Biochemist: How does a small binder grip helices on which greasy side chains sit among charged ones, burying the first without stranding the second? That is the problem on this BMERB domain-containing protein.

The target sequence: MLLYGNNKEEEEAMMQEWFTLVNKKNALIRRQNQLSLLDKEHDLERRFELLNRELRAMLAIEDWQKTEAQKRREQLLLDELVILVNKRDALVRDLDAQEKEAEEEEEHFERTLEQNKGKMVKKEDNAKRVEGRGKRKRIHKIR

The starting minibinder, 73 residues in three helices: MSEAERKIRAEILKRRLEYFYEVLLGKDMTEREAWRILGEIARLMRSFSPEELEEIREEVRRRLAERRRRRAQ

A model of the two together, with the target as the first chain:
């Protein structure tokens, strides 16, 4: 339902509700992105395990019995593992950046919400915001 | 990079590759350790040309073959 013209209290209430909904939507989008990155990390770990098993099988062949094709396969498997490591390093950086961005957006939202509630905000509500800033959970760290 | 620094990095890379291969062959390597060692290997490999990496891989292969021969005795 759209507000008509000159009802300032109704307009302010709708703006506050809209702002809260936008923040919730942005938080959900960030959560989706984090879950997508975590799913990609799990896929990399699965691929890593498979490549390690195949490399182990190639290494188990005695060097004097190893054909040139087997030596090339060994090299390719190592190269693939290096590629996966580089992808994982980039993924961890993306997760860290998203965590930092989320912390910054939450702080901005808290300041904006406090400004919009200036006339109706009680001291108890301010104490709740301080507690929320200190509890941001980290998702992943470089091992 | 100086010639001396390059030689040191090459030797470290050879030893990291030897260690990775020995642990992979000999026992259950933890996934965390495998990621860590390969990360060090990947960073070191960036310092070398494909030709240099081929020489390094050949030397590592020789070192591993010698170790296997000694254990078989």
């Amino acid at each position: 339902m759209l507000l008509y013209g000159n009802n300032k209290e109704e307009e302010e209430a709708m703006m506050q509700e809209w702002f809260t909904l936008v923040n919730k939507k942005n938080a959900l989008i960030r959560r989706q992105n984090q879950l997508s990155l975590l799913d990609k990390e799990h896929d990399l770990e699965r691929r890593f395990e498979l490549l390690n098993r195949e490399l182990r099988a190639m290494l188990a062949i005695e060097d004097w019995q190893k054909t040139e094709a087997q030596k090339r396969r060994e090299q390719l498997l190592l190269d693939e593992l290096v590629i996966l490591v580089n992808k994982r390093d980039a993924l961890v950086r993306d997760l860290d950046a998203q965590e930092k961005e989320a912390e910054e957006e939450e702080e901005h939202f808290e300041r904006t919400l406090e400004q919009n509630k200036g006339k109706m905000v009680k001291k108890e509500d301010n104490a709740k915001r301080v507690e929320g800033r200190g509890k941001r959970k980290r998702i992943h760290k470089i091992r | 990079m100086s010639e001396a620094e390059r030689k040191i990095r090459a030797e470290i890379l050879k030893r990291r590759l030897e260690y990775f291969y020995e642990v992979l062959l000999g026992k259950d390597m933890t996934e965390r350790e495998a990621w860590r060692i390969l990360g060090e290997i990947a960073r070191l490999m960036r310092s070398f040309s494909p030709e240099e990496l081929e020489e390094i891989r050949e030397e590592v292969r020789r070192r591993l073959a010698e170790r296997r021969r000694r254990r078989a005795q």

Structural biologist: Every structure and binding verdict here is computed, not measured.

Biochemist: The first candidate has R32A and A42I, in binder helix 2. R32 has no steady partner, and A42 rests on target V82. I claim it binds better. Agree?

Structural biologist: Disagree; it is predicted to bind far worse, and no reliable pose emerges. Branched isoleucine may fit badly against V82, though losing R32 could also matter.

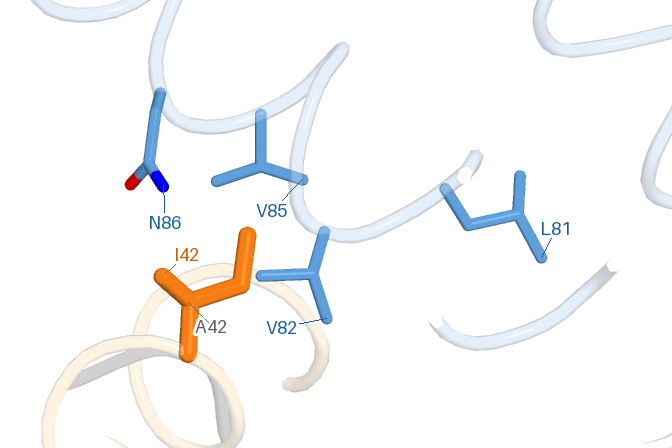
A42I overlaid on the earlier pose near target L81, V82, V85 and N86, with the old side chain gray, the new orange and target residues blue. The close-ups each come from a single predicted structure, whose polar contacts are dashed; a bond that most other predictions lack is treated as absent in the text.

Biochemist: Next, K27E and M45R. Loop residue K27 grazes target R56, and M45 lies against target V82. Stronger or weaker?

Structural biologist: Stronger, by prediction, so this becomes the incumbent. E27 forms a salt bridge with R56, while R45 bridges to target D79 and still covers V82. Both complement a target charge, so either could be responsible.

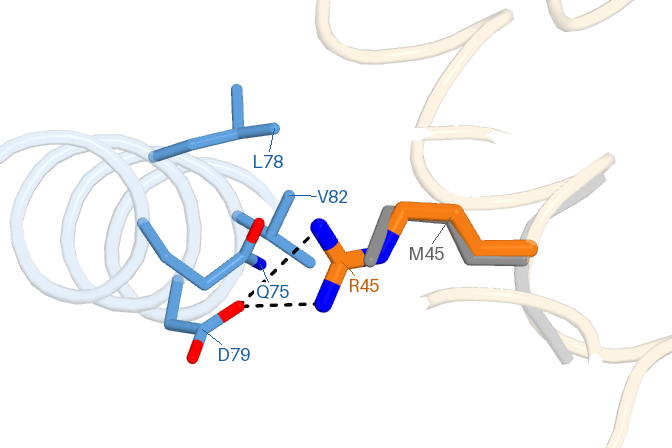
M45R beside target Q75, L78, D79 and V82.

Biochemist: Binder L24 sits against target N52, L55 and R56, and L38 against F48 and L81. Does L24E with L38I do anything to binding?

Structural biologist: Yes, it sharply weakens predicted binding, leaving no dependable pose. Burying a carboxylate beside L55 is probably costly, and isoleucine's different branching may also spoil the fit.

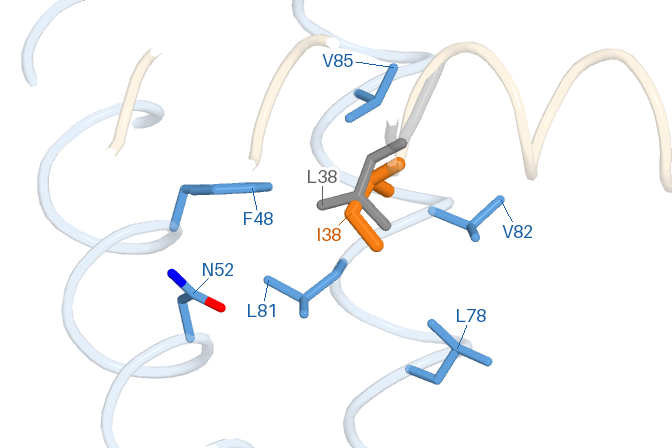
L38I amid target F48, N52, L78, L81, V82 and V85.

Biochemist: How would F20Y with R68H change engagement? F20 brushes target N52, L55 and L81; R68 hydrogen-bonds to the target backbone at L59 and I61.

Structural biologist: Predicted engagement is essentially unchanged, so the incumbent stays. Y20 hydrogen-bonds to N52 and H68 to target E62, perhaps just offsetting the lost backbone bonds.

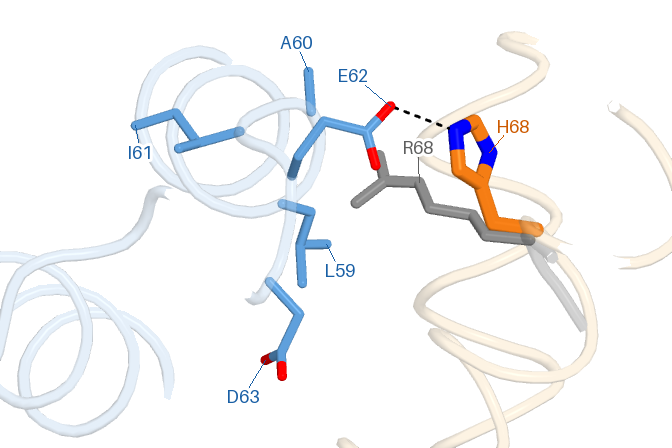
R68H near target L59 through D63.

Biochemist: Do A34L and R57H make a weaker binder? A34 touches target F48, and R57 lies along Q75, hydrogen-bonding to it.

Structural biologist: Not weaker; stronger in the prediction, and both carry forward. L34 and H57 keep those partners, although the hydrogen bond goes, as do binder W35's contact with L84 and binder R61's bridge to D63. Leucine may cover F48 more fully, but the contacts don't clearly explain the gain.

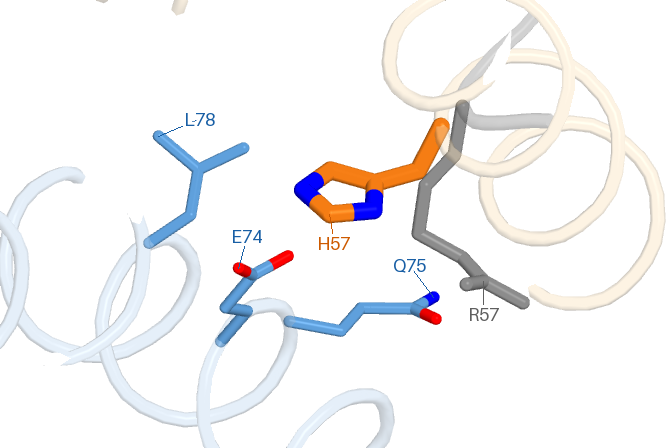
R57H beside target E74, Q75 and L78.

Biochemist: K14I and R15Q replace helix 1 residues with no lasting target contact. Suppose I say binding improves.

Structural biologist: I disagree; predicted binding is about equal. Neither newcomer engages the target, which probably explains it. We keep the incumbent.

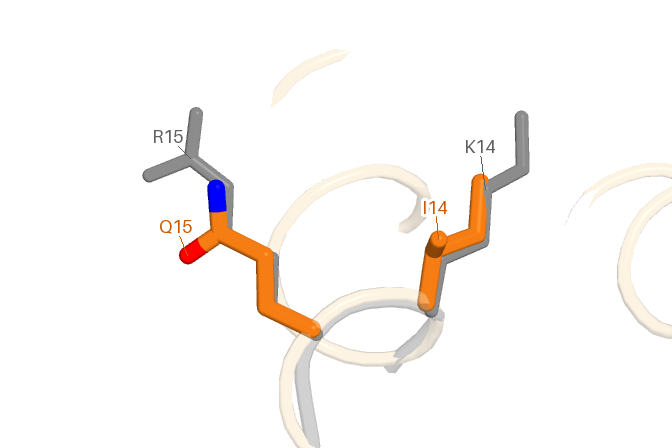
K14I and R15Q, with no target residue near enough to draw.

Biochemist: Now F20H and E54D. F20 leans on target L55, and E54 skims Q75. Stronger or weaker?

Structural biologist: Neither; it is modelled on par and isn't adopted. H20 only grazes its neighbors, and D54 still skims Q75. Binder L34 gains target N52 and H57 gains L78, while A42 loses V82, so small shifts may cancel.

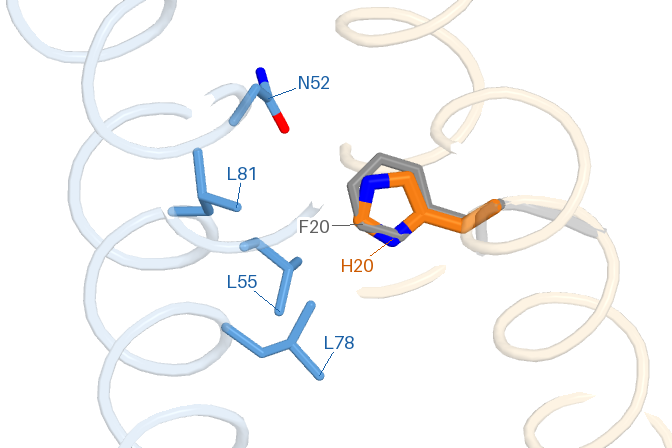
F20H among target N52, L55, L78 and L81.

Biochemist: Does L24F with A42D do anything? L24 nestles against target N52, L55 and R56, and A42 against V82.

Structural biologist: Yes, predicted binding falls steeply, with no trustworthy pose. The ring may crowd its site, and aspartate would press a charge against valine. Either might suffice.

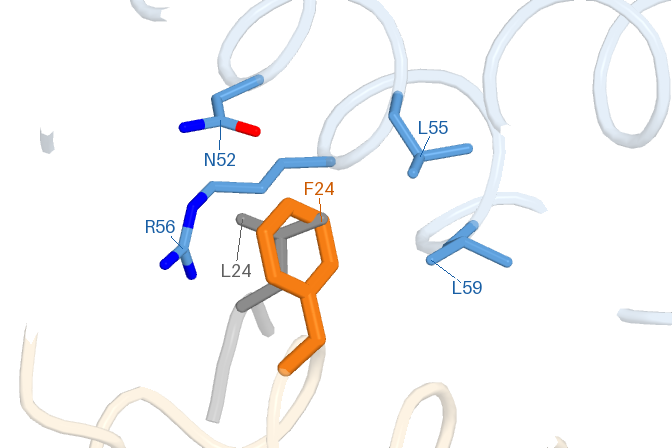
L24F by target N52, L55, R56 and L59.

Biochemist: How would L25F with A42G alter engagement? L25 covers target L59 and A60, and A42 again meets V82.

Structural biologist: It greatly weakens modelled engagement. F25 keeps both partners, but G42 hardly reaches V82. Despite added packing elsewhere, binder R61 loses its bridge to E74 and R68 its bond to I61. Glycine may loosen helix 2, or the ring may nudge the binder.

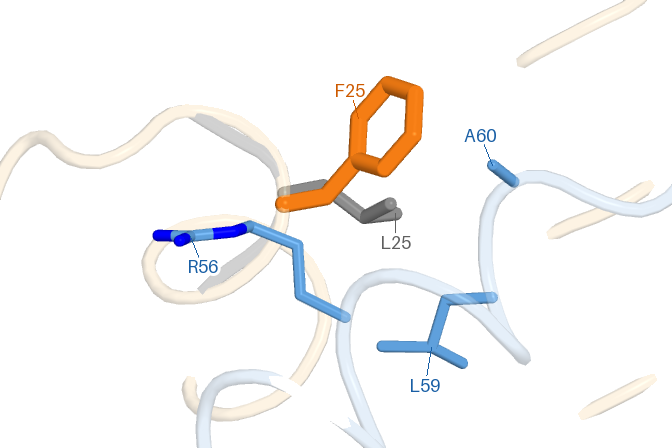
L25F near target R56, L59 and A60.

Biochemist: L25 has those same partners, and L38 contacts target F48, L81 and V85. Would L25Y with L38K be weaker?

Structural biologist: Yes, far weaker as predicted. The binder adopts another pose, where neither new residue holds the target. Lysine's charge plausibly cannot settle into that hydrophobic patch, though tyrosine may contribute.

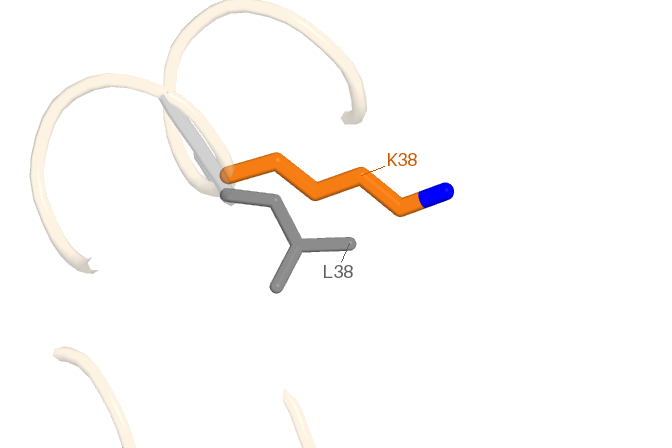
L38K, with the earlier binder overlaid on the variant's pose and no target residue within drawing range.

Biochemist: Take E31A and A42F, where E31 touches target F48 and A42 touches V82. My claim is better binding.

Structural biologist: Disagree; it is predicted to bind worse. A31 scarcely meets F48. F42 reaches V82 and N86, and binder R46 loses its hydrogen bond to N86, despite gains at F20 and W35. So a large residue can fit at 42, possibly at a neighbor's expense.

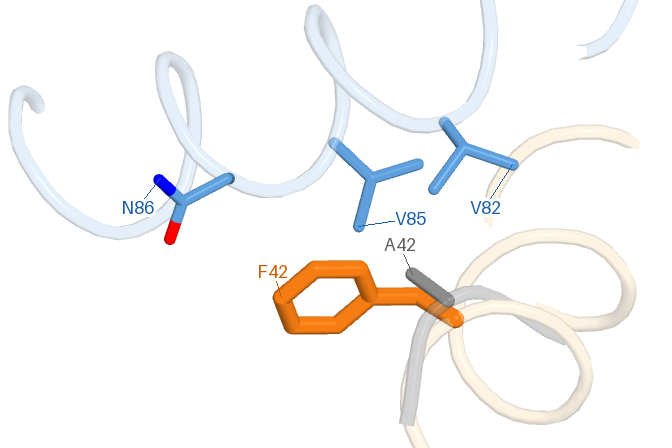
A42F beside target V82, V85 and N86.

Biochemist: Y21F with R61E: stronger or weaker? Y21 rests on target L59. R61, though near K66, lies against D63 and K71, bonds to K71's backbone and bridges to E74.

Structural biologist: Much weaker, in the model. F21 still meets L59, but E61 loses that network and faces E74 with like charge. The reversal is the likelier cause, although it isn't isolated.

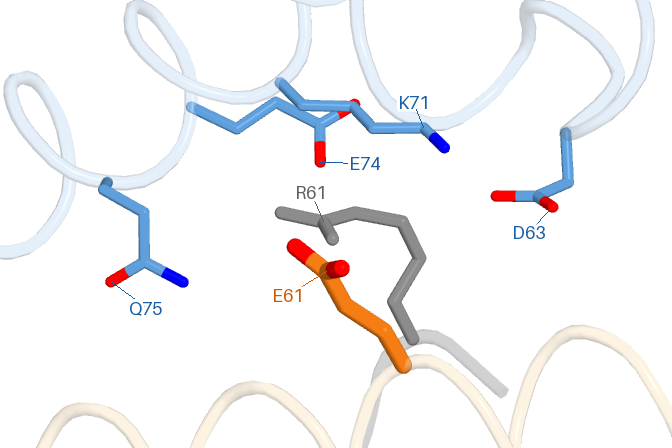
R61E near target D63, K71, E74 and Q75.

Biochemist: L34 lies on target F48, and E54 just brushes Q75. Do L34Q and E54Q do anything?

Structural biologist: Not really; the prediction is neutral, and the incumbent stands. Q54 still brushes Q75, while Q34 keeps F48 and hydrogen-bonds to N52. Position 34 apparently tolerates a polar tip.

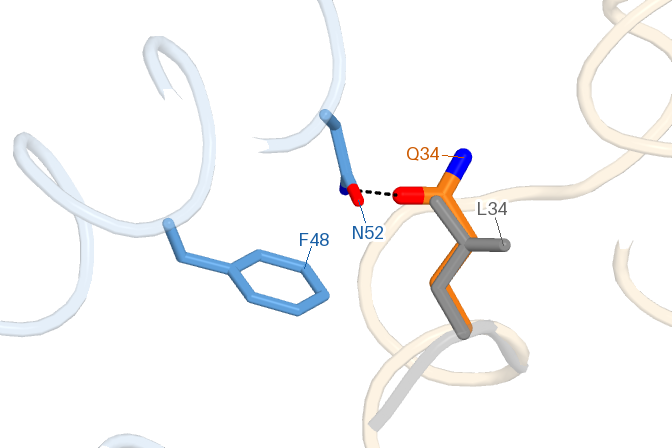
L34Q with target F48 and N52.

Biochemist: How would R46L and R68K affect engagement? R46 hydrogen-bonds to target N86, and R68 to the L59 and I61 backbone.

Structural biologist: Computed engagement stays about level, so neither is kept. L46 has no stable partner, while K68 bridges to target E62. The N86 bond looks dispensable, unless that bridge compensates.

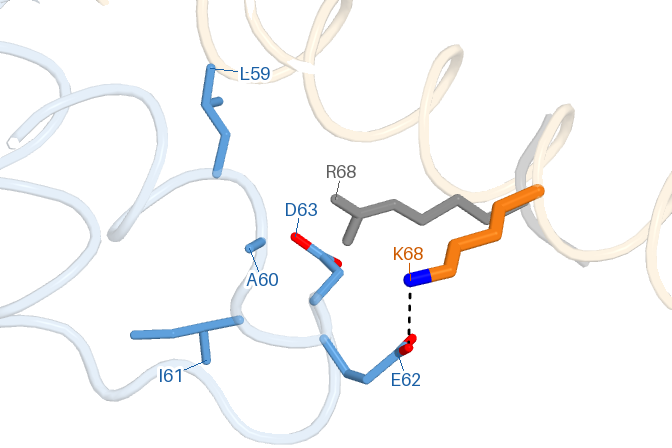
R68K alongside target L59 through D63.

Biochemist: Do L24A and E27M weaken the binder? L24 contacts target N52, L55 and R56; in this incumbent E27 only grazes R56.

Structural biologist: Yes, it is predicted to be weaker. Neither new residue keeps a steady contact, and gains elsewhere, including binder Y21 reaching L55, don't compensate. With E27 already loosely engaged, I suspect the missing leucine.

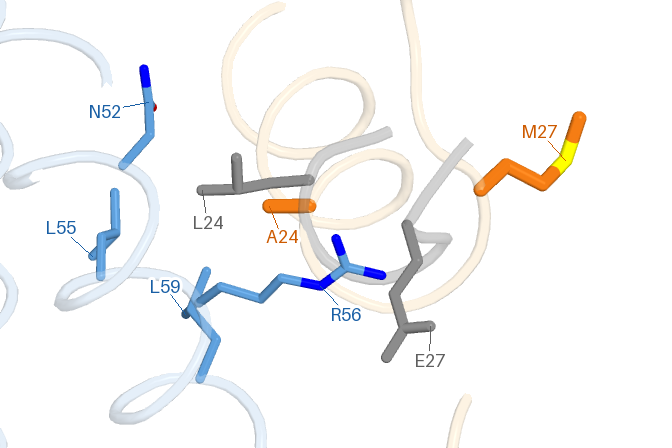
L24A and E27M near target N52, L55, R56 and L59.

Biochemist: P50N and R68M, then. P50 has no steady partner, and R68 bonds to the target backbone at L59 and I61. I say binding improves.

Structural biologist: Disagree; it is predicted to be about equal and isn't retained. N50 stays unengaged and M68 merely brushes L59, suggesting those backbone bonds add little.

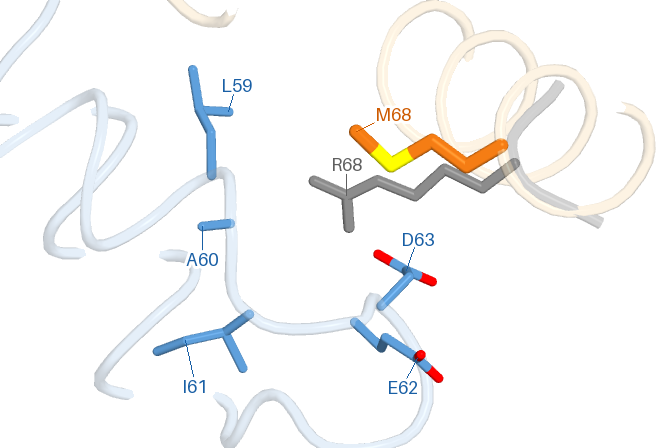
R68M next to target L59 through D63.

Biochemist: Which design comes out best?

Structural biologist: The one carrying K27E, A34L, M45R and R57H, with a confidently modelled interface and better predicted binding than the start.

Its sequence: MSEAERKIRAEILKRRLEYFYEVLLGEDMTERELWRILGEIARLRRSFSPEELEEIHEEVRRRLAERRRRRAQ

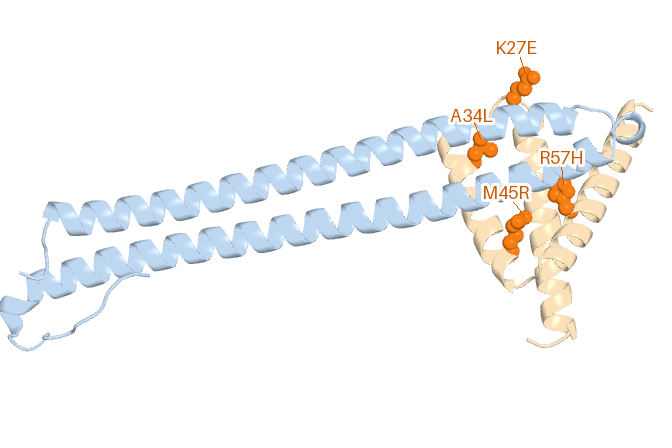
The final complex, target pale blue and binder pale orange, with side chains that differ from the start as orange spheres.

Biochemist: So what does this target want?

Structural biologist: The predictions favor a hydrophobic core: binder L24 against target N52, L55 and R56, L25 against L59 and A60, L38 against F48, L81 and V85, and A42 against V82. Binder L17, Y21 and W35 add packing, though L17 and W35 are never varied.

Around that core they favor complementary charge, with binder R61 by target E74 and R45 by D79. Binder E27 and H57 come with predicted gains, but their shares are uncertain. Position 34 takes leucine or glutamine against F48, and positions 14, 15, 20, 46, 50, 54 and 68 seem tolerant.

They disfavor charge at 24, 38 or 42, resizing or reshaping those residues, aromatics at 25, and an acid at 61. Since every substitution comes paired, each individual preference remains an inference.